Side-chain changes in a minibinder against a nuclear transport factor 2 family protein

The target was a bacterial nuclear transport factor 2 family protein.

Target sequence: MTRAEQVGLAWEKAYMRGDYSSIEELLHPDYICFDHRMGMEVDFEAEKSLVKTVSQFLTLSTLKILYENDDVMVGLVFSKYKEVPPRFMASMITGHFKDGKLFRNEIVREVLDYDPAETRDWNWEDYE

Starting binder sequence: MSLEELLEEAEAKGYSLDELIDIAFKYILRKLKEASENSSEEEVAKVSAELAEEAYKLLDKVLEERRRQ

In silico complex, binder last:
């Protein structure tokens, strides 16, 4: 399991199970996330608040690592918003490492007009 | 403007759940930035938890009302 894969699984635990223990070990002390849809910086404490707010209203797929090296990672993750009819979103996430720790995330998110699970080898039930 | 008023306005405009959640996120982030400028880390963490609970309850209320319709 690579460092980028560990980061993706650690965030999955945080978002889906409220378990931050894994991600806390991987974050740089000065970690910040920039969300390009909101235009705002989100530190770790704020991110925990946002996760607590939404964990029952959405499901995340596993972050698929598209690229990684010692300095950066790039991943793709999908979300399903639990409304009727459901809404779907794709998120492209870049991560930047400093001293072997995740130092900065940047997130670009886009609403989808299709269900991303329809053409993939997983189902939303696998993550719910 | 309170979070409840923001969400009621957005609901009247027909906003989807992802849009309502982003409104709540922006509200939480603004309040946390204000708190961090004037408060200890312990107080910011308390405010953070209170904001999350408030947002969760208001969003849940919106979804419950939508299910009845």
């Amino acid at each position: 399991m690579t460092r980028a894969e560990q980061v993706g699984l650690a965030w999955e635990k945080a978002y889906m199970r409220g378990d931050y223990s894994s991600i806390e070990e991987l974050l740089h002390p000065d970690y910040i996330c920039f969300d390009h849809r909101m235009g705002m910086e989100v530190d770790f404490e704020a991110e925990k608040s946002l996760v607590k707010t939404v964990s029952q209203f959405l499901t995340l797929s596993t972050l698929k690592i598209l690229y990684e090296n010692d300095d950066v990672m790039v991943g793709l993750v999908f979300s399903k918003y639990k409304e009727v009819p459901p809404r779907f979103m794709a998120s492209m996430i870049t991560g930047h490492f400093k001293d072997g720790k995740l130092f900065r995330n940047e997130i670009v998110r886009e609403v989808l007009d299709y269900d991303p699970a329809e053409t993939r080898d997983w189902n939303w039930e696998d993550y719910e | 403007m309170s979070l409840e008023e923001l969400l009621e306005e957005a609901e009247a405009k027909g906003y989807s759940l992802d849009e309502l959640i982003d409104i709540a996120f922006k509200y939480i982030l603004r309040k946390l930035k204000e708190a961090s400028e004037n408060s200890s880390e312990e107080e910011v963490a308390k405010v953070s938890a209170e904001l999350a609970e408030e947002a969760y309850k208001l969003l849940d209320k919106v979804l419950e009302e939508r299910r009845r319709q």

All structures and changes in binding described here were predicted, not measured.

Trial 1. Changing the binder's phenylalanine 25 to leucine, in helix 2, left predicted binding about the same. The ring had rested against the target's Met38, Leu50, Thr53 and Val54, and leucine reached the same residues, while binder Ile21 picked up target Phe57. This largely nonpolar patch apparently did not require an aromatic partner. The starting design was kept.

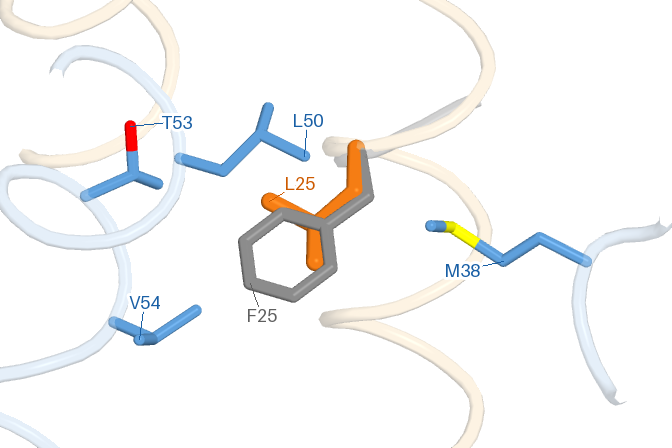
Phenylalanine 25 to leucine, with the old side chain in gray, the new one in orange, and target Met38, Leu50, Thr53 and Val54 in blue. Each close-up shows one of several predicted models, with close polar atoms joined by dashes; the text counts only contacts that most of the models share.

Trial 2. Aspartate 22 to glutamate, also in binder helix 2, was predicted to be tolerated, without benefit. Aspartate had formed salt bridges with target Arg37 and Arg109. The longer glutamate bridged only to Arg37 and leaned on target Met38, while binder Asp18 lost its contacts with target Arg37 and Met89. Preserving the negative charge may have cushioned the rearrangement. The change was not adopted.

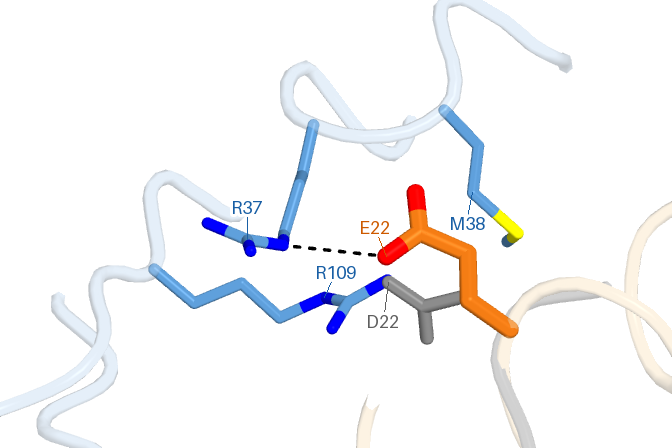
Aspartate 22 to glutamate, beside target Arg37, Met38 and Arg109.

Trial 3. The binder changes lysine 26 to glutamate and alanine 55 to arginine, made together, were predicted to diminish binding severely. Lys26 in helix 2 had lain along target Met38 and Met40, and Ala55 in helix 3 against target Thr53. The variant could not be placed reliably and was discarded. Arginine may have been too bulky, or glutamate a poor substitute for lysine's long hydrocarbon stem, but the effects could not be separated.

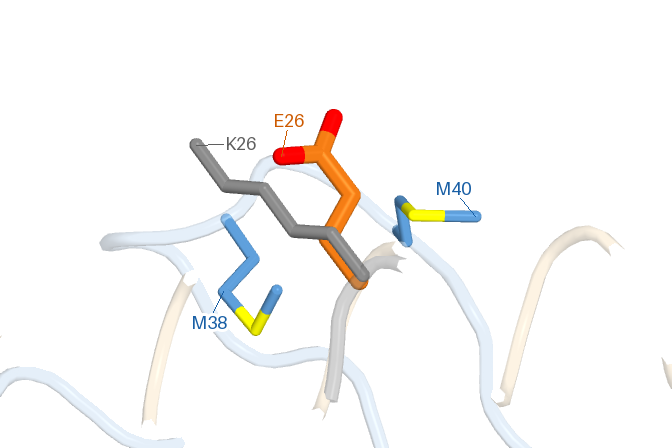
Lysine 26 to glutamate, with target Met38 and Met40.

Trial 4. With arginine 66 to isoleucine, near the end of binder helix 3, the modelled interaction got weaker. Arginine had made a salt bridge with target Glu83, whereas the shorter, uncharged isoleucine found no consistent partner. Losing that charge pair was the likely cost, and Arg66 stayed.

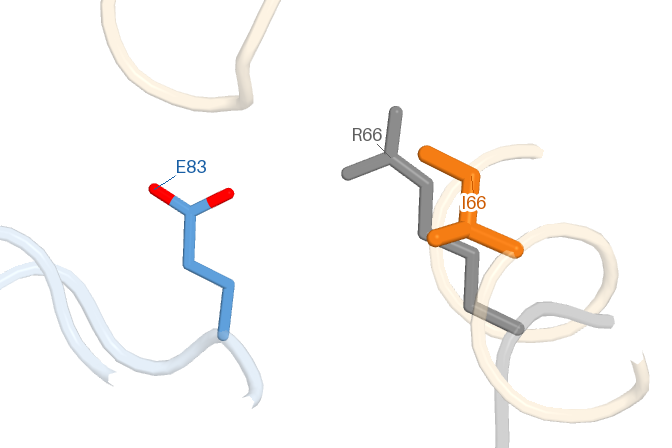
Arginine 66 to isoleucine, shown with target Glu83.

Trial 5. Glutamate 19 to proline, early in binder helix 2, scored below the starting design. Both residues only grazed target Arg37, so direct contacts did not explain the drop. Proline may have disturbed the local backbone, or removing a negative charge near the arginine may have mattered. The change was dropped.

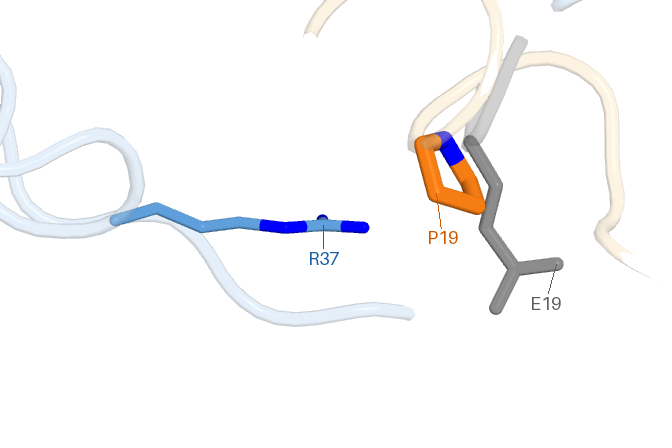
Glutamate 19 to proline, near target Arg37.

Trial 6. Leucine 29 to valine, in binder helix 2, was predicted to boost binding. Leucine had touched target Met38, Met40 and Val42, and valine exchanged Met38 for Leu50. On helix 3, binder Ser48 also gained hydrogen bonds to the side chain and backbone of target Glu45. A smaller hydrophobic residue plausibly let the helices settle better against the target. This became the best design so far.

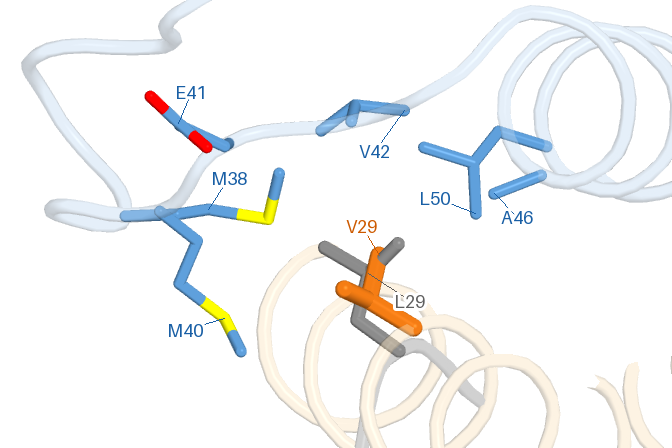
Leucine 29 to valine, among target residues including Met38, Met40, Val42 and Leu50.

Trial 7. Changing serine 48 to alanine, in binder helix 3, was predicted to be damaging relative to the new Val29 design. A hydrogen bond involving the backbone still linked this position to target Ser49, but the hydrogen bonds and packing with target Glu45 disappeared. Since alanine is serine without its hydroxyl, that group appeared to be useful, and serine was retained.

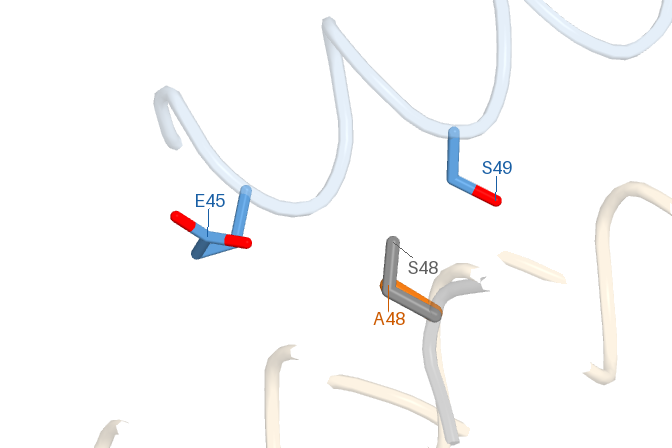
Serine 48 to alanine, next to target Glu45 and Ser49.

Trial 8. Phenylalanine 25 to lysine in the binder scored far below the best design so far. Phenylalanine had covered target Met38, Leu50 and Val54, but lysine held no lasting contact. The binder shifted, and its Ser16, Leu17 and Ser48 lost links to target Arg87, Tyr81 and the Glu45 backbone, respectively. Burying a charge against this nonpolar patch was probably too costly, and the variant was set aside.

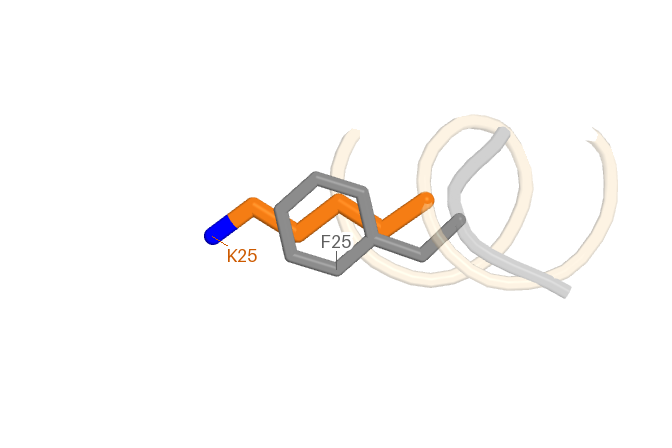
Phenylalanine 25 to lysine, with the earlier binder superimposed on the new pose.

Trial 9. Serine 16 to asparagine, in the binder loop before helix 2, was combined with alanine 55 to glutamine, and the modelled interaction got much weaker. Asn16 still touched target Arg87 but lacked serine's hydrogen bond, while Gln55 made a new one to target Thr53. The hydrophobic contacts also rearranged: binder Phe25 left target Val54 for Val42 and Ala46, and binder Ile28 and Val29 lost target Leu50 and Val42, respectively. Neither change could be blamed alone, and neither was kept.

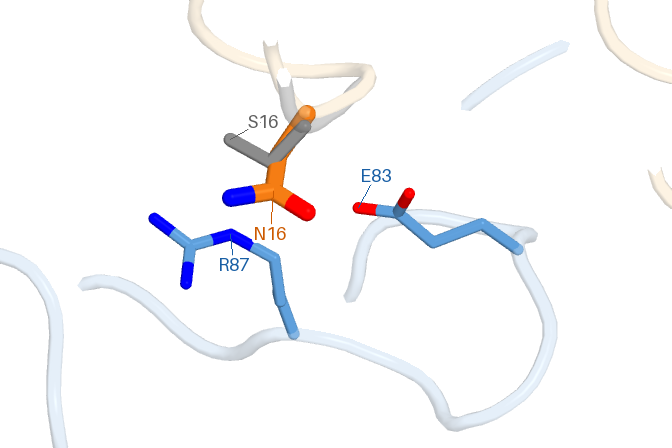
Serine 16 to asparagine, with target Glu83 and Arg87.

Trial 10. Aspartate 22 to proline in the binder was predicted to diminish binding sharply. Aspartate had paired with target Arg37 and Arg109, whereas no trustworthy bound arrangement emerged for the variant. Proline removes both the charge and a backbone hydrogen bond donor that helps hold a helix together, and either loss could have contributed. Asp22 remained.

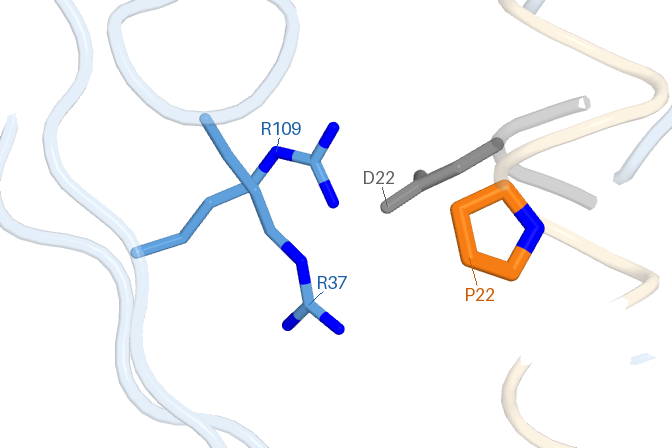
Aspartate 22 to proline, overlaid on the earlier design's pose beside target Arg37 and Arg109.

Trial 11. Aspartate 22 to glutamate, this time in the binder carrying Val29, scored about level with the best design so far. Glutamate preserved the salt bridges to target Arg37 and Arg109, although binder Asp18 lost touch with target Met89. As in trial 2, the site seemed to accept either length of acidic side chain. The change was not carried forward.

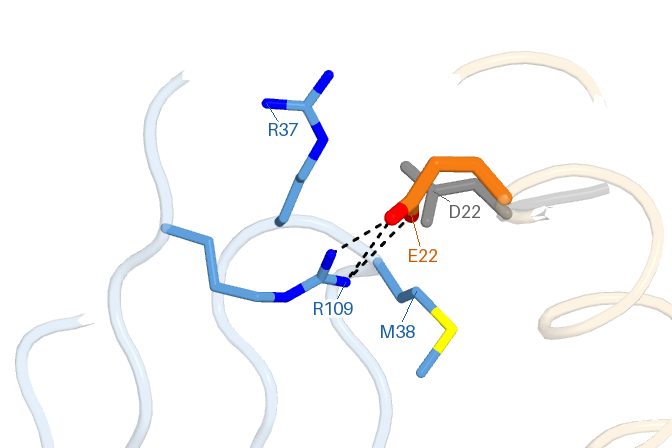
Aspartate 22 to glutamate, drawn with target Arg37, Met38 and Arg109.

Trial 12. Aspartate 18 to glutamine together with phenylalanine 25 to methionine, both in binder helix 2, was predicted to be advantageous. Asp18 had bridged to target Arg37 and Arg87 but sat near the like-charged Glu83. Gln18 gave up those bridges, stayed against target Tyr81 and Met89, and made a backbone hydrogen bond with Glu83. Met25 kept phenylalanine's partners. Binder Leu17 moved from target Tyr81 to Lys82, binder Ile21 and Ile28 gained target Phe57 and Thr53, and binder Arg66 lost its bridge. Relief of charge repulsion or methionine's flexibility could have helped, but neither was tested alone. Both changes were kept.

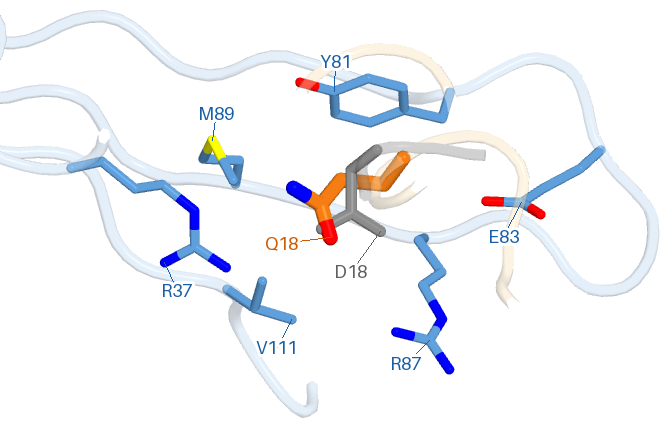
Aspartate 18 to glutamine, among target residues including Arg37, Tyr81, Glu83, Arg87 and Met89.

Trial 13. Leucine 32 to phenylalanine, further along binder helix 2, made the modelled interaction much weaker. Leucine had touched only target Ala46. The ring also reached target Glu45 and Ser49, and binder Ser48 lost its hydrogen bond and packing with Glu45. The added bulk seemed to intrude on a useful polar contact, so leucine stayed.

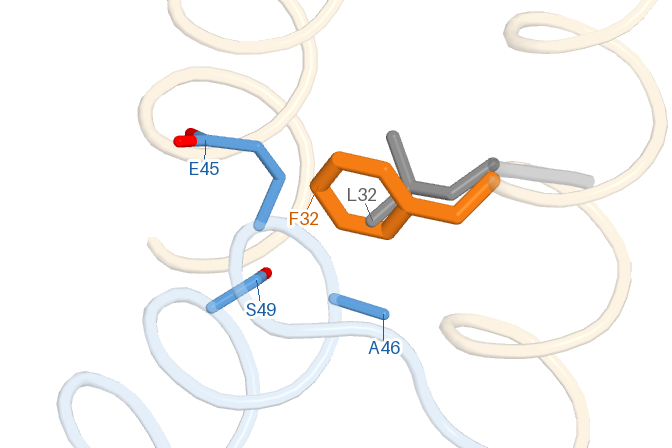
Leucine 32 to phenylalanine, beside target Glu45, Ala46 and Ser49.

Trial 14. The binder change valine 29 to phenylalanine was predicted to be highly damaging. The ring kept valine's contacts with target Met40, Val42 and Leu50 and added Met38. Although new contacts appeared elsewhere, binder Lys26, Ile28 and Leu32 came away from target Met40, Thr53 and Ala46, respectively. Taken with trial 6, this suggested that a compact residue here let its neighbors fit. Val29 was retained.

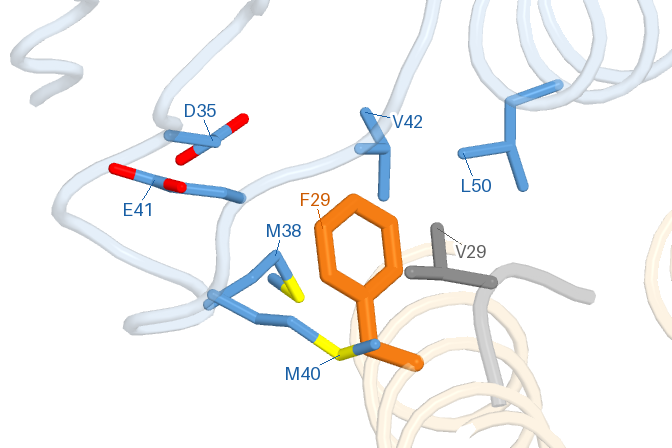
Valine 29 to phenylalanine, with target residues including Met38, Met40, Val42 and Leu50.

Trial 15. Alanine 55 to glycine, in binder helix 3, scored above the best design so far. Alanine's methyl group had rested on target Thr53, which glycine scarcely reached. Binder Gln18 gained target Arg87 and binder Arg66 recovered its bridge to target Glu83, while binder Ile21 and Met25 lost target Phe57 and Val54. Glycine usually destabilizes helices, but here the extra room may have allowed a better overall fit. The change was carried forward.

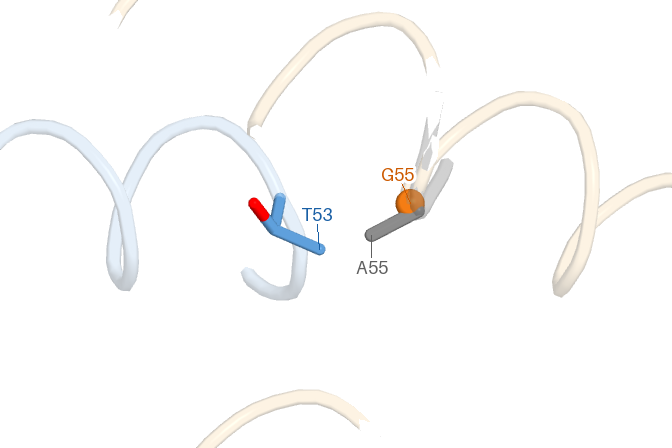
Alanine 55 to glycine, opposite target Thr53.

Trial 16. Serine 48 to phenylalanine in the binder was predicted to diminish binding greatly. Serine's hydrogen bonds with target Glu45 and Ser49 gave way to ring contacts with target Ala46, Ser49 and Leu50. Binder Ala52 lost target Lys52, although some packing was gained elsewhere. As with alanine, the missing hydroxyl probably hurt, and bulk may have added to the penalty. Serine stayed.

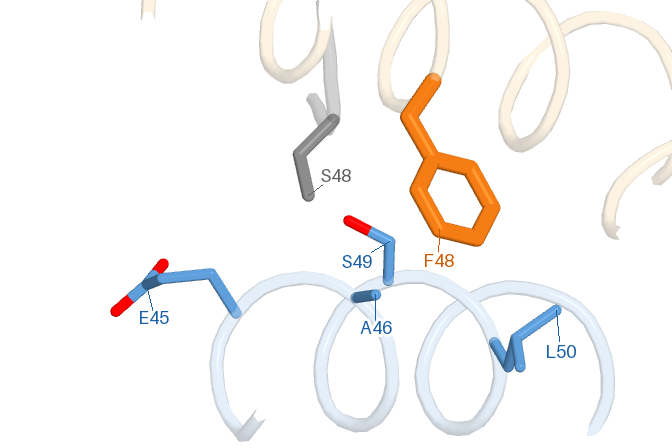
Serine 48 to phenylalanine, near target Glu45, Ala46, Ser49 and Leu50.

Trial 17. Tyrosine 56 to serine, in binder helix 3, was predicted to be tolerated, with no clear gain or loss. Tyrosine had lain against target Gln56 and Phe57, whereas serine touched target Thr53. The ring may have been dispensable because binder Leu59, Asp60 and Leu63 also contacted Phe57. The best design so far kept its tyrosine.

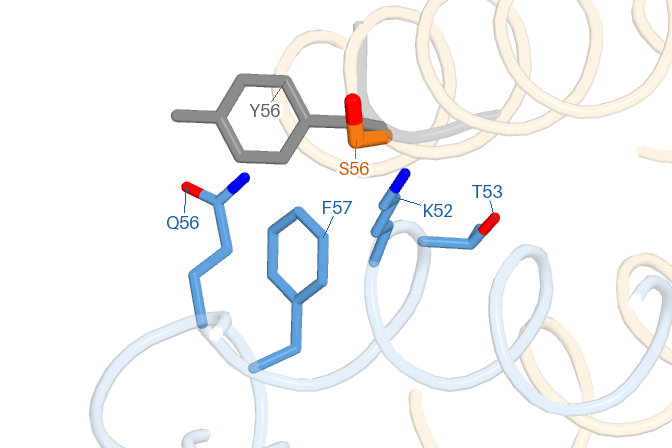
Tyrosine 56 to serine, with target Lys52, Thr53, Gln56 and Phe57.

Trial 18. Alanine 45 to lysine, in binder helix 3, left the modelled interaction essentially unchanged. Alanine had only brushed target Glu45, and lysine lay against it without forming a salt bridge. Opposite charges exposed to water often contribute little, which may have applied here. The change was not kept.

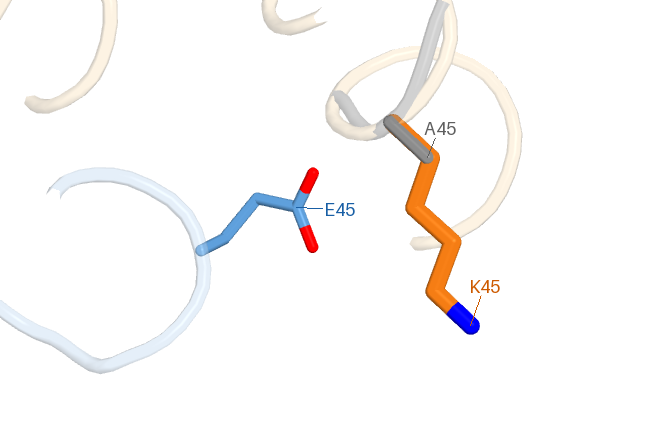
Alanine 45 to lysine in the binder, beside the target's Glu45.

The best design overall came from trial 15 and carried aspartate 18 to glutamine, phenylalanine 25 to methionine, leucine 29 to valine and alanine 55 to glycine. It scored far above the starting design, and its interface was predicted with confidence.

Final binder sequence: MSLEELLEEAEAKGYSLQELIDIAMKYIVRKLKEASENSSEEEVAKVSAELAEEGYKLLDKVLEERRRQ

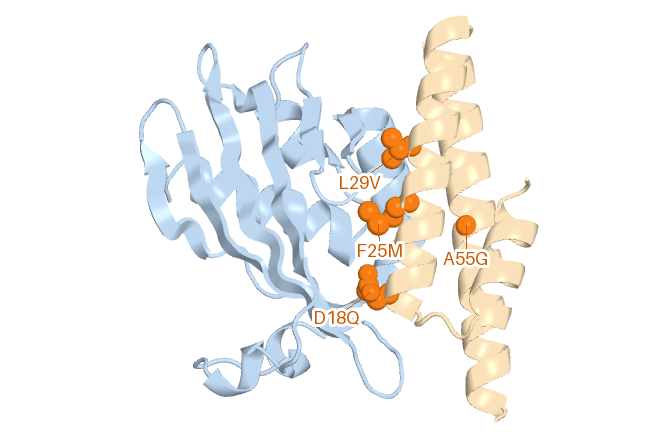
The final complex, with the target in pale blue, the binder in pale orange, and side chains that differ from the start as orange spheres.

Against this target, the predictions favored a binder whose helix 2 laid hydrophobic side chains over target Met38, Met40, Val42, Ala46 and Leu50. Binder position 25 accepted phenylalanine, leucine or methionine, position 29 did best with valine, and position 32 preferred leucine to phenylalanine. Binder Leu17, Ile21, Ile28, Leu59 and Leu63 supplied further packing but were never varied.

Around that patch, the predictions favored an acidic residue at binder position 22 facing target Arg37 and Arg109, serine at 48 for target Glu45, and arginine at 66 for target Glu83. Glycine did best at binder position 55, opposite target Thr53. Neutral glutamine at binder position 18 was favored only as part of a paired change, and positions 45 and 56 were indifferent to the replacements tried.

The binder changes to avoid, according to the predictions, were lysine at 25, proline at 19 or 22, and phenylalanine at 29, 32 or 48. Long side chains at 55 were suspect too, though never tested alone. Several bulkier residues touched more of the target while predicted binding fell, so fitting alongside the neighboring contacts appeared to matter more than adding new ones.